# Nanobody variants against a coral MADS-box protein

The target was a MADS-box protein from Desmophyllum pertusum.

Target sequence: MRKQRNKMAEEAKNIRQTAKGRFTRKRNELIKSIEISGIEIIESNYTSLVEAWSIVESKHDLYTMYLEDEEIEVADEWITNLQDLFAEAKKLKITYVNNITAIEAKERAEAEHRELQKREREQIQRMIDQSLIK

Starting nanobody, numbered sequentially along the chain: EVQLVESGGGLVQAGGSLRLSCVASGIIVEESFLAWYRQPPGNERDWVATIFADISIRADSVKGRFTVSRDNAKNTLYLQMNSLEPEDTATYYCWDGKGKIWGQGTLVTVSS

Predicted starting complex, target first:
Amino acid sequence: MRKQRNKMAEEAKNIRQTAKGRFTRKRNELIKSIEISGIEIIESNYTSLVEAWSIVESKHDLYTMYLEDEEIEVADEWITNLQDLFAEAKKLKITYVNNITAIEAKERAEAEHRELQKREREQIQRMIDQSLIK
Amino acid sequence: EVQLVESGGGLVQAGGSLRLSCVASGIIVEESFLAWYRQPPGNERDWVATIFADISIRADSVKGRFTVSRDNAKNTLYLQMNSLEPEDTATYYCWDGKGKIWGQGTLVTVSS
């Protein structure tokens, strides 16, 4: 029983490590893409990262089912470190997307203001032109 | 024009520390999305760390050892490298993603 449990724990740990490897690659892809990609690509890369994180959580939960109480603290430390890495990437992505969206909204508002001023000048000029024709 | 100039590289023993600087002109560091990359001898450039707004983020391999920061008054980006390992040997580059501009690089050599 103990030997079979230890073998199953080691197998679950190896599967968890594979999931971590994929998570790390997706996190790097997202961060590198943010500064050079459009929002649709950033969101697609973020979705892939969320999926990879969900797999890490699932394989970690499976691994912890084979652990004794004295082993839980190390396992908690491992997953907390990865959760922090995920949270950092999520915060950067949200902050960057919000910043770009705010910049685009400001540019759109300035363009609308310039167009309104142009229409106002054109209307004033038409009124002046009409007053010169008696 | 945008220009990035790295400095602070050199030879350091394993376990040592080094601080790299990237002085920028033509952009405002405080408002920019800036990164450090490194190119080990004979390899491709790898991402090291990024800073934007009040957020800094580092590659998993350097978490706990490297810290990215900036001094807005000097328009300068920093990379503080602690607990250096021989595997950290590389040319380190500052990168401005918006302008797609690299600095010239500064060489860091970590000896055993």

All structures and effects on binding described here were computed rather than measured.

## CDR2 position 58 and CDR3 position 97

The first variant, R58->Y in the nanobody's CDR2, scored about level with the starting design, which remained the template. R58 had hydrogen bonded to target R27 through its backbone, and tyrosine kept that bond. Nearby, nanobody K63 traded a hydrogen bond to target N81 for a salt bridge with E88. A backbone contact can survive a change of side chain, which probably explained the tolerance.

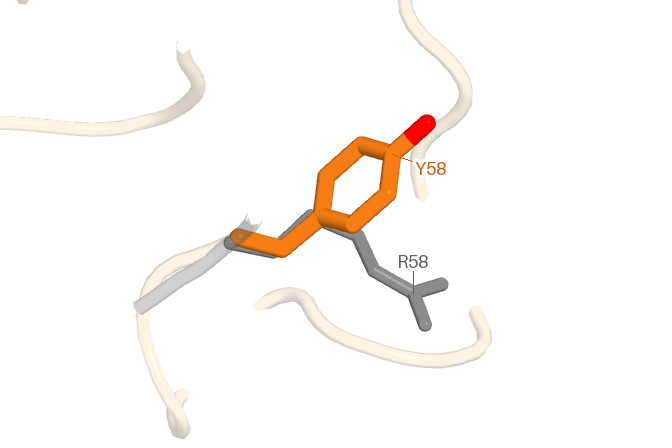
R58->Y, with no target residue near enough to be drawn; close-ups show the old side chain in gray, the new one in orange and target residues in blue. These views use one predicted model apiece and draw its polar contacts as dashes; the text counts only contacts that most of the models share.

With G97->Q in CDR3, predicted affinity was lower than the template's. Glycine had only grazed target E35 and I36, whereas glutamine hydrogen bonded to the backbone of target I31 and I34. Nanobody K63 also gained a salt bridge with target D84. However, nanobody F33, W47 and F52 lost their packing against target Y96, K32 and T95, respectively. Making room for glutamine in this setting may have cost more than its bonds returned.

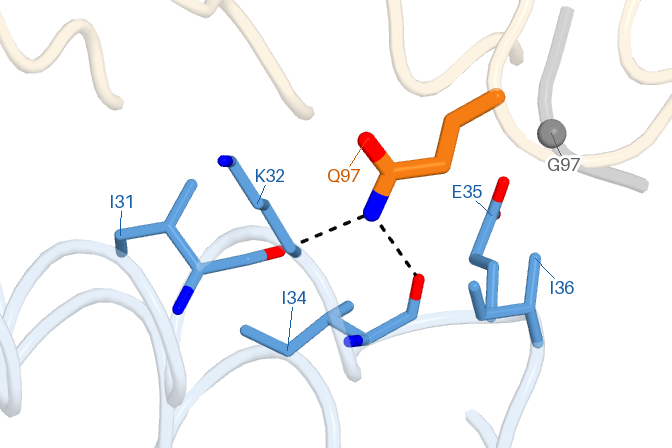
G97->Q beside target I31, K32, I34, E35 and I36.

## CDR2 and the target helix around L92

The CDR2 mutation I55->F scored far below the template. Isoleucine had lain against target K91, L92 and T95, on adjacent turns of a helix. The phenylalanine variant could not be placed reliably on the target, so its contacts were unknown. Both residues are hydrophobic, which suggested that the ring's size or shape was the difficulty.

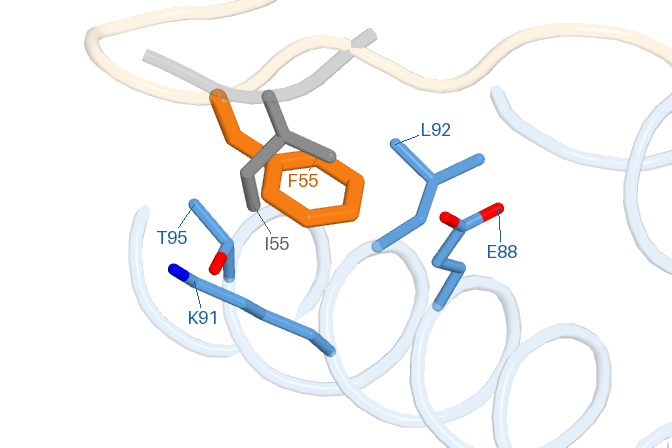
I55->F with target E88, K91, L92 and T95.

Predicted affinity was also much lower for F52->V in the same loop. Nanobody F52 had spread across target L92, T95, Y96 and N99, and with valine no dependable binding mode emerged. A short, branched side chain presumably could not cover the surface reached by the flat ring.

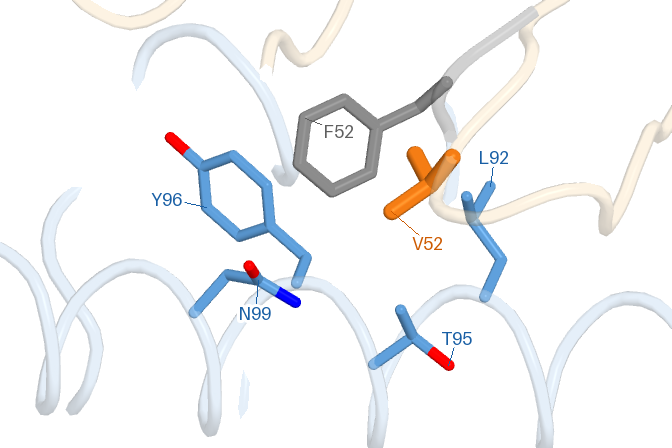
F52->V facing target L92, T95, Y96 and N99.

Two CDR2 mutations together, F52->Y and I57->Y, scored well below the template. The first added a hydroxyl to the ring lying on the target's L92 to N99 stretch. The second enlarged a residue nestled among target R27, I31, E88 and A89. The modelled complex was too uncertain to interpret, and this variant could not separate the two effects.

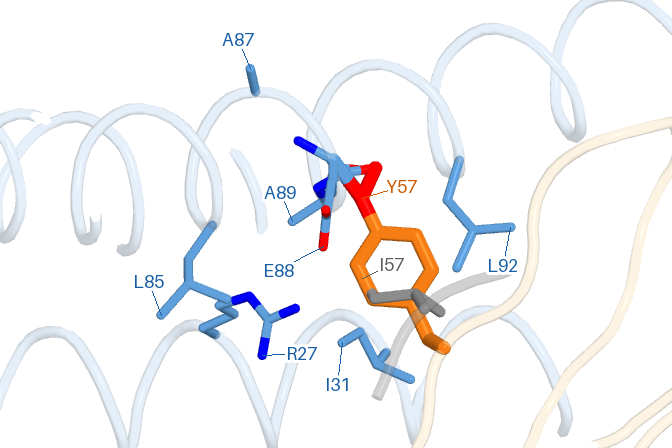
I57->Y, one of the paired mutations, among target residues including R27, I31, E88, A89 and L92.

For I55->Y, predicted affinity was sharply lower. Isoleucine's contacts with target K91, L92 and T95 again gave way to an unresolved arrangement. Tyrosine's hydroxyl offered no rescue relative to phenylalanine, consistent with too little room for an aromatic ring.

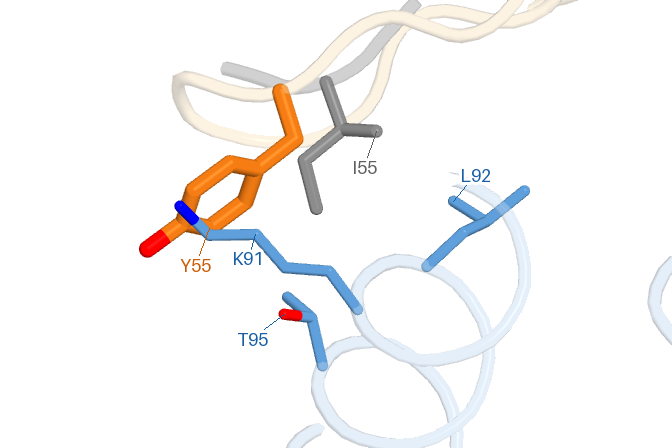
I55->Y near target K91, L92 and T95.

## Around target E35

G97->R in CDR3 scored far below the template. Arginine might in principle have paired with acidic target E35, which glycine had scarcely reached, but no trustworthy complex was obtained. Its length, its charge or the loss of glycine's flexibility could have been responsible.

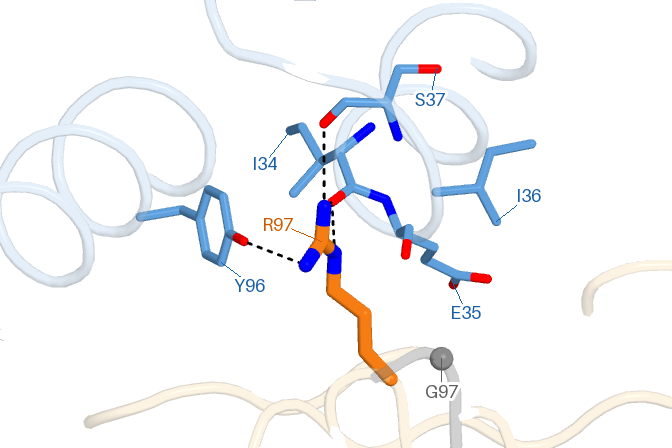
G97->R alongside target I34, E35, I36, S37 and Y96.

Placing arginine in CDR1 instead, with A35->R, gave a lower predicted affinity. Alanine had made only marginal contact with target E35, and arginine bonded to the backbone of target I31 and I34 without forming a salt bridge. Nanobody W95 gained packing on target I36, and nanobody K98 gained a backbone hydrogen bond to target E35. But W95 lost its own hydrogen bond to that glutamate, and nanobody D96 ended up close to it. The lost bond and the repulsion between two acids plausibly outweighed the gains.

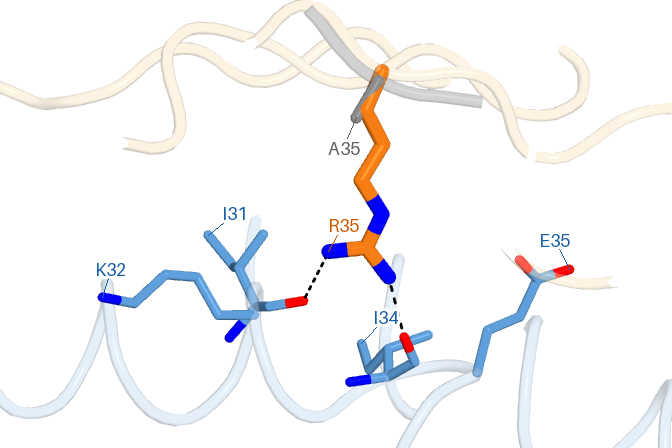
A35->R next to target I31, K32, I34 and E35.

The variant combining T50->Y in CDR2 with W95->K in CDR3 scored far below the template. Threonine had lightly brushed target I31 and L92, while tryptophan had both packed against and hydrogen bonded to target E35. The new complex had no reliable geometry. Crowding by tyrosine and loss of the tryptophan's broad face were both possible causes.

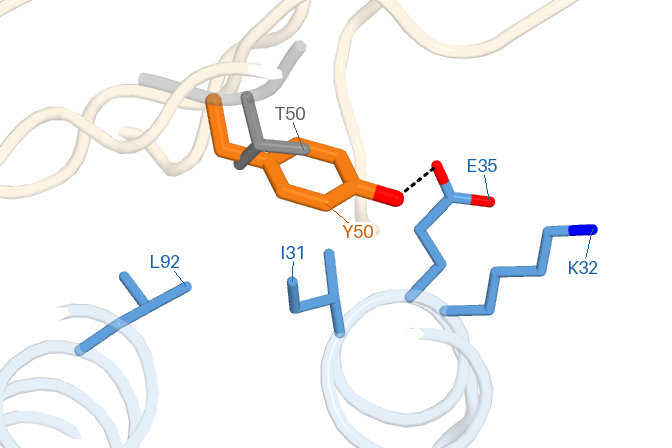
T50->Y, one mutation of the pair, with target I31, K32, E35 and L92.

T50->S left predicted affinity essentially unchanged, and the starting design stayed the template. Serine, which keeps the hydroxyl but lacks the methyl group, hydrogen bonded to target E35 in place of threonine's faint contacts with I31 and L92. An added hydrogen bond brought no clear benefit here, perhaps because polar groups must shed water to pair.

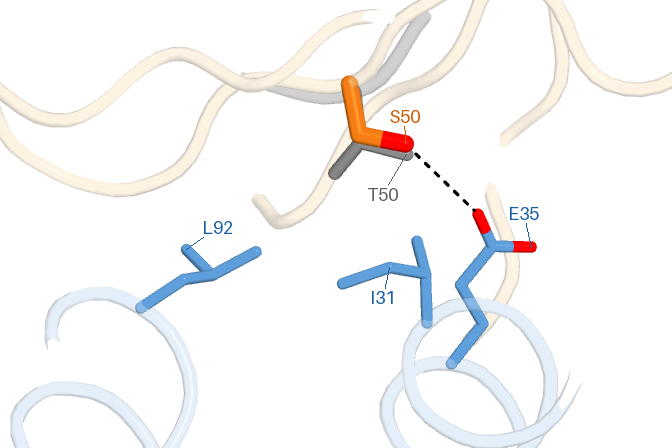
T50->S near target I31, E35 and L92.

## CDR2 position 55 and CDR3 position 97

I55->A scored above the starting design and became the template. Alanine still contacted target K91, L92 and T95. Around it, nanobody D54 and R58 gained backbone hydrogen bonds to target K91 and E88, respectively, and nanobody K63 packed against target N81. Nanobody F33 and F52 lost contact with target L92, and W47 with target K32. Taken with the two aromatic variants, this suggested that a small residue let CDR2 settle closer to the helix.

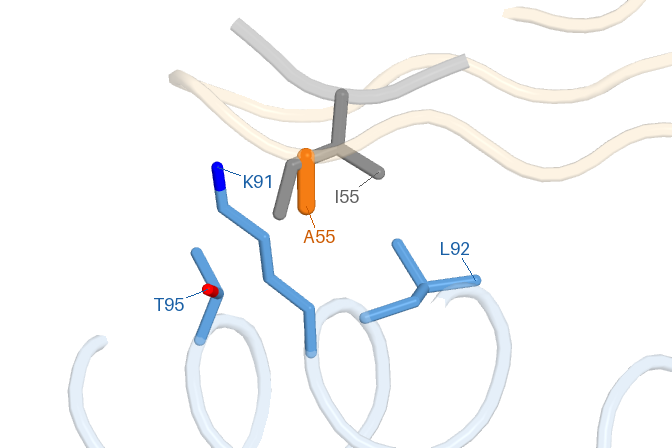
I55->A against target K91, L92 and T95.

On the A55 template, G97->Q gave a higher predicted affinity and was carried forward. Where glycine had hardly met target E35, glutamine packed against it and hydrogen bonded to target Y96 and the backbone of I34 and E35. Nanobody W95 gained packing on target E35, and nanobody K100 bonded to its backbone. The same mutation had scored below the starting design, so its value depended on position 55. Alanine there may have shifted the nanobody enough for the amide to find partners without disturbing other packing.

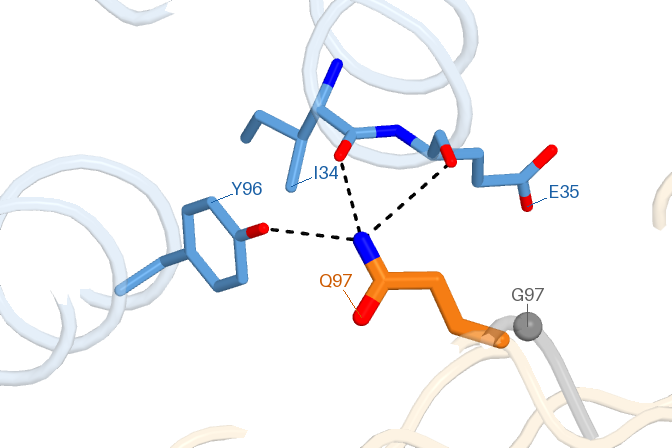
G97->Q with target I34, E35 and Y96.

## CDR1 and CDR2 between the target helices

R58->Y, made on the template carrying A55 and Q97, scored far below it. Tyrosine preserved the backbone bonds to target R27 and E88 but removed the salt bridge that arginine had by then formed with E88. Nanobody K63 turned to target E88, giving up its bonds to N81 and D84, and nanobody A55 lost contact with target T95. Arginine had lacked that salt bridge in the starting design, which probably explained why the same swap had been neutral there.

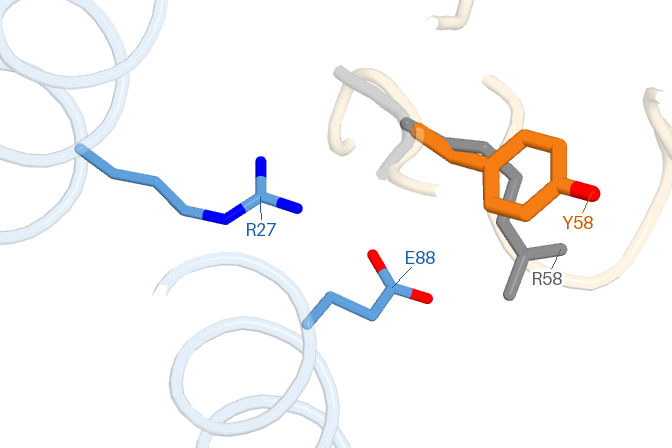
R58->Y beside target R27 and E88.

Predicted affinity was much lower for I57->Y alone. Isoleucine had fitted between two target helices, touching R27 and I31 on one and E88, A89 and L92 on the other. With tyrosine the binding mode was indeterminate. The groove was probably too tight for the ring, which may also have affected the earlier double variant containing it.

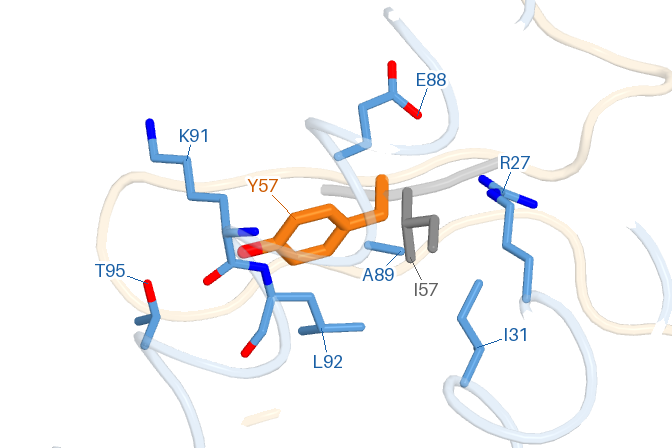
I57->Y among target R27, I31, E88, A89, K91, L92 and T95.

F33->L in CDR1 together with I57->A in CDR2 scored above the template, and both were kept. Leucine retained phenylalanine's contact with target Y96 but not those with I34 and E35. Of isoleucine's partners, alanine kept only target E88. Nanobody T50 now hydrogen bonded to target E35 and packed against L92, while nanobody Q97 lost its bond to the E35 backbone. The smaller side chains may have let T50 approach the target, although neither mutation was tested alone.

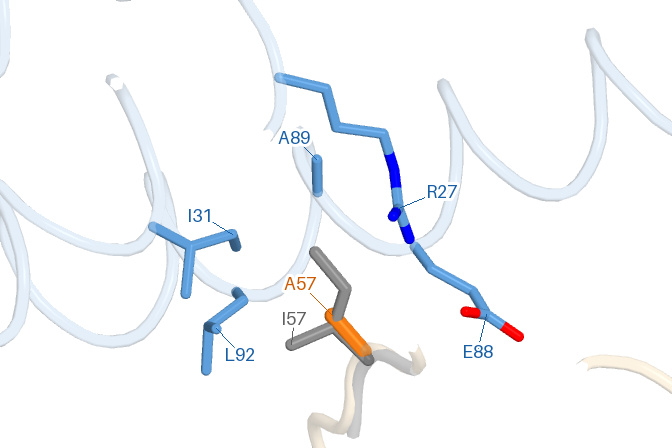
I57->A, made together with F33->L, with target R27, I31, E88, A89 and L92.

## The resulting complex

The best design carried F33->L, I55->A, I57->A and G97->Q. It scored far above the starting design, and its interface was predicted with confidence.

Final sequence: EVQLVESGGGLVQAGGSLRLSCVASGIIVEESLLAWYRQPPGNERDWVATIFADASARADSVKGRFTVSRDNAKNTLYLQMNSLEPEDTATYYCWDQKGKIWGQGTLVTVSS

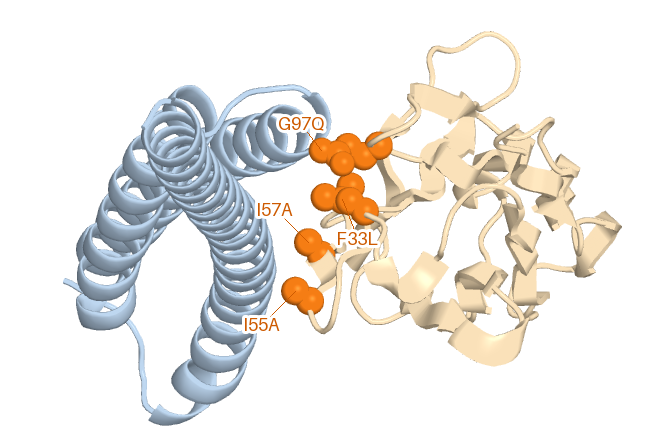
The final complex, with the target in pale blue, the nanobody in pale orange and the side chains that differ from the start as orange spheres.

## What the predictions favored for this target

Along the target's K91 to N99 stretch, the predictions favored an aromatic phenylalanine at nanobody position 52 and a small alanine at 55. Alanine at 57 and leucine at 33 were favored as a pair.

Around target E35, the preferred nanobody residues were uncharged hydrogen-bonding ones: Y37, T50 and, once A55 was present, Q97, with W95 providing packing. Charge was useful elsewhere, with nanobody R58 pairing with target E88. Framework residues completed the interface: nanobody D60 and K63 formed salt bridges with target K20 and D84, and W47 lay against target I31.

The predictions argued against aromatic rings at nanobody positions 55 and 57, valine at 52, arginine at 35 or 97, and replacing R58 once its salt bridge had formed. Overall they favored a close fit over added bulk, and a side chain's value could change after a mutation elsewhere in the interface.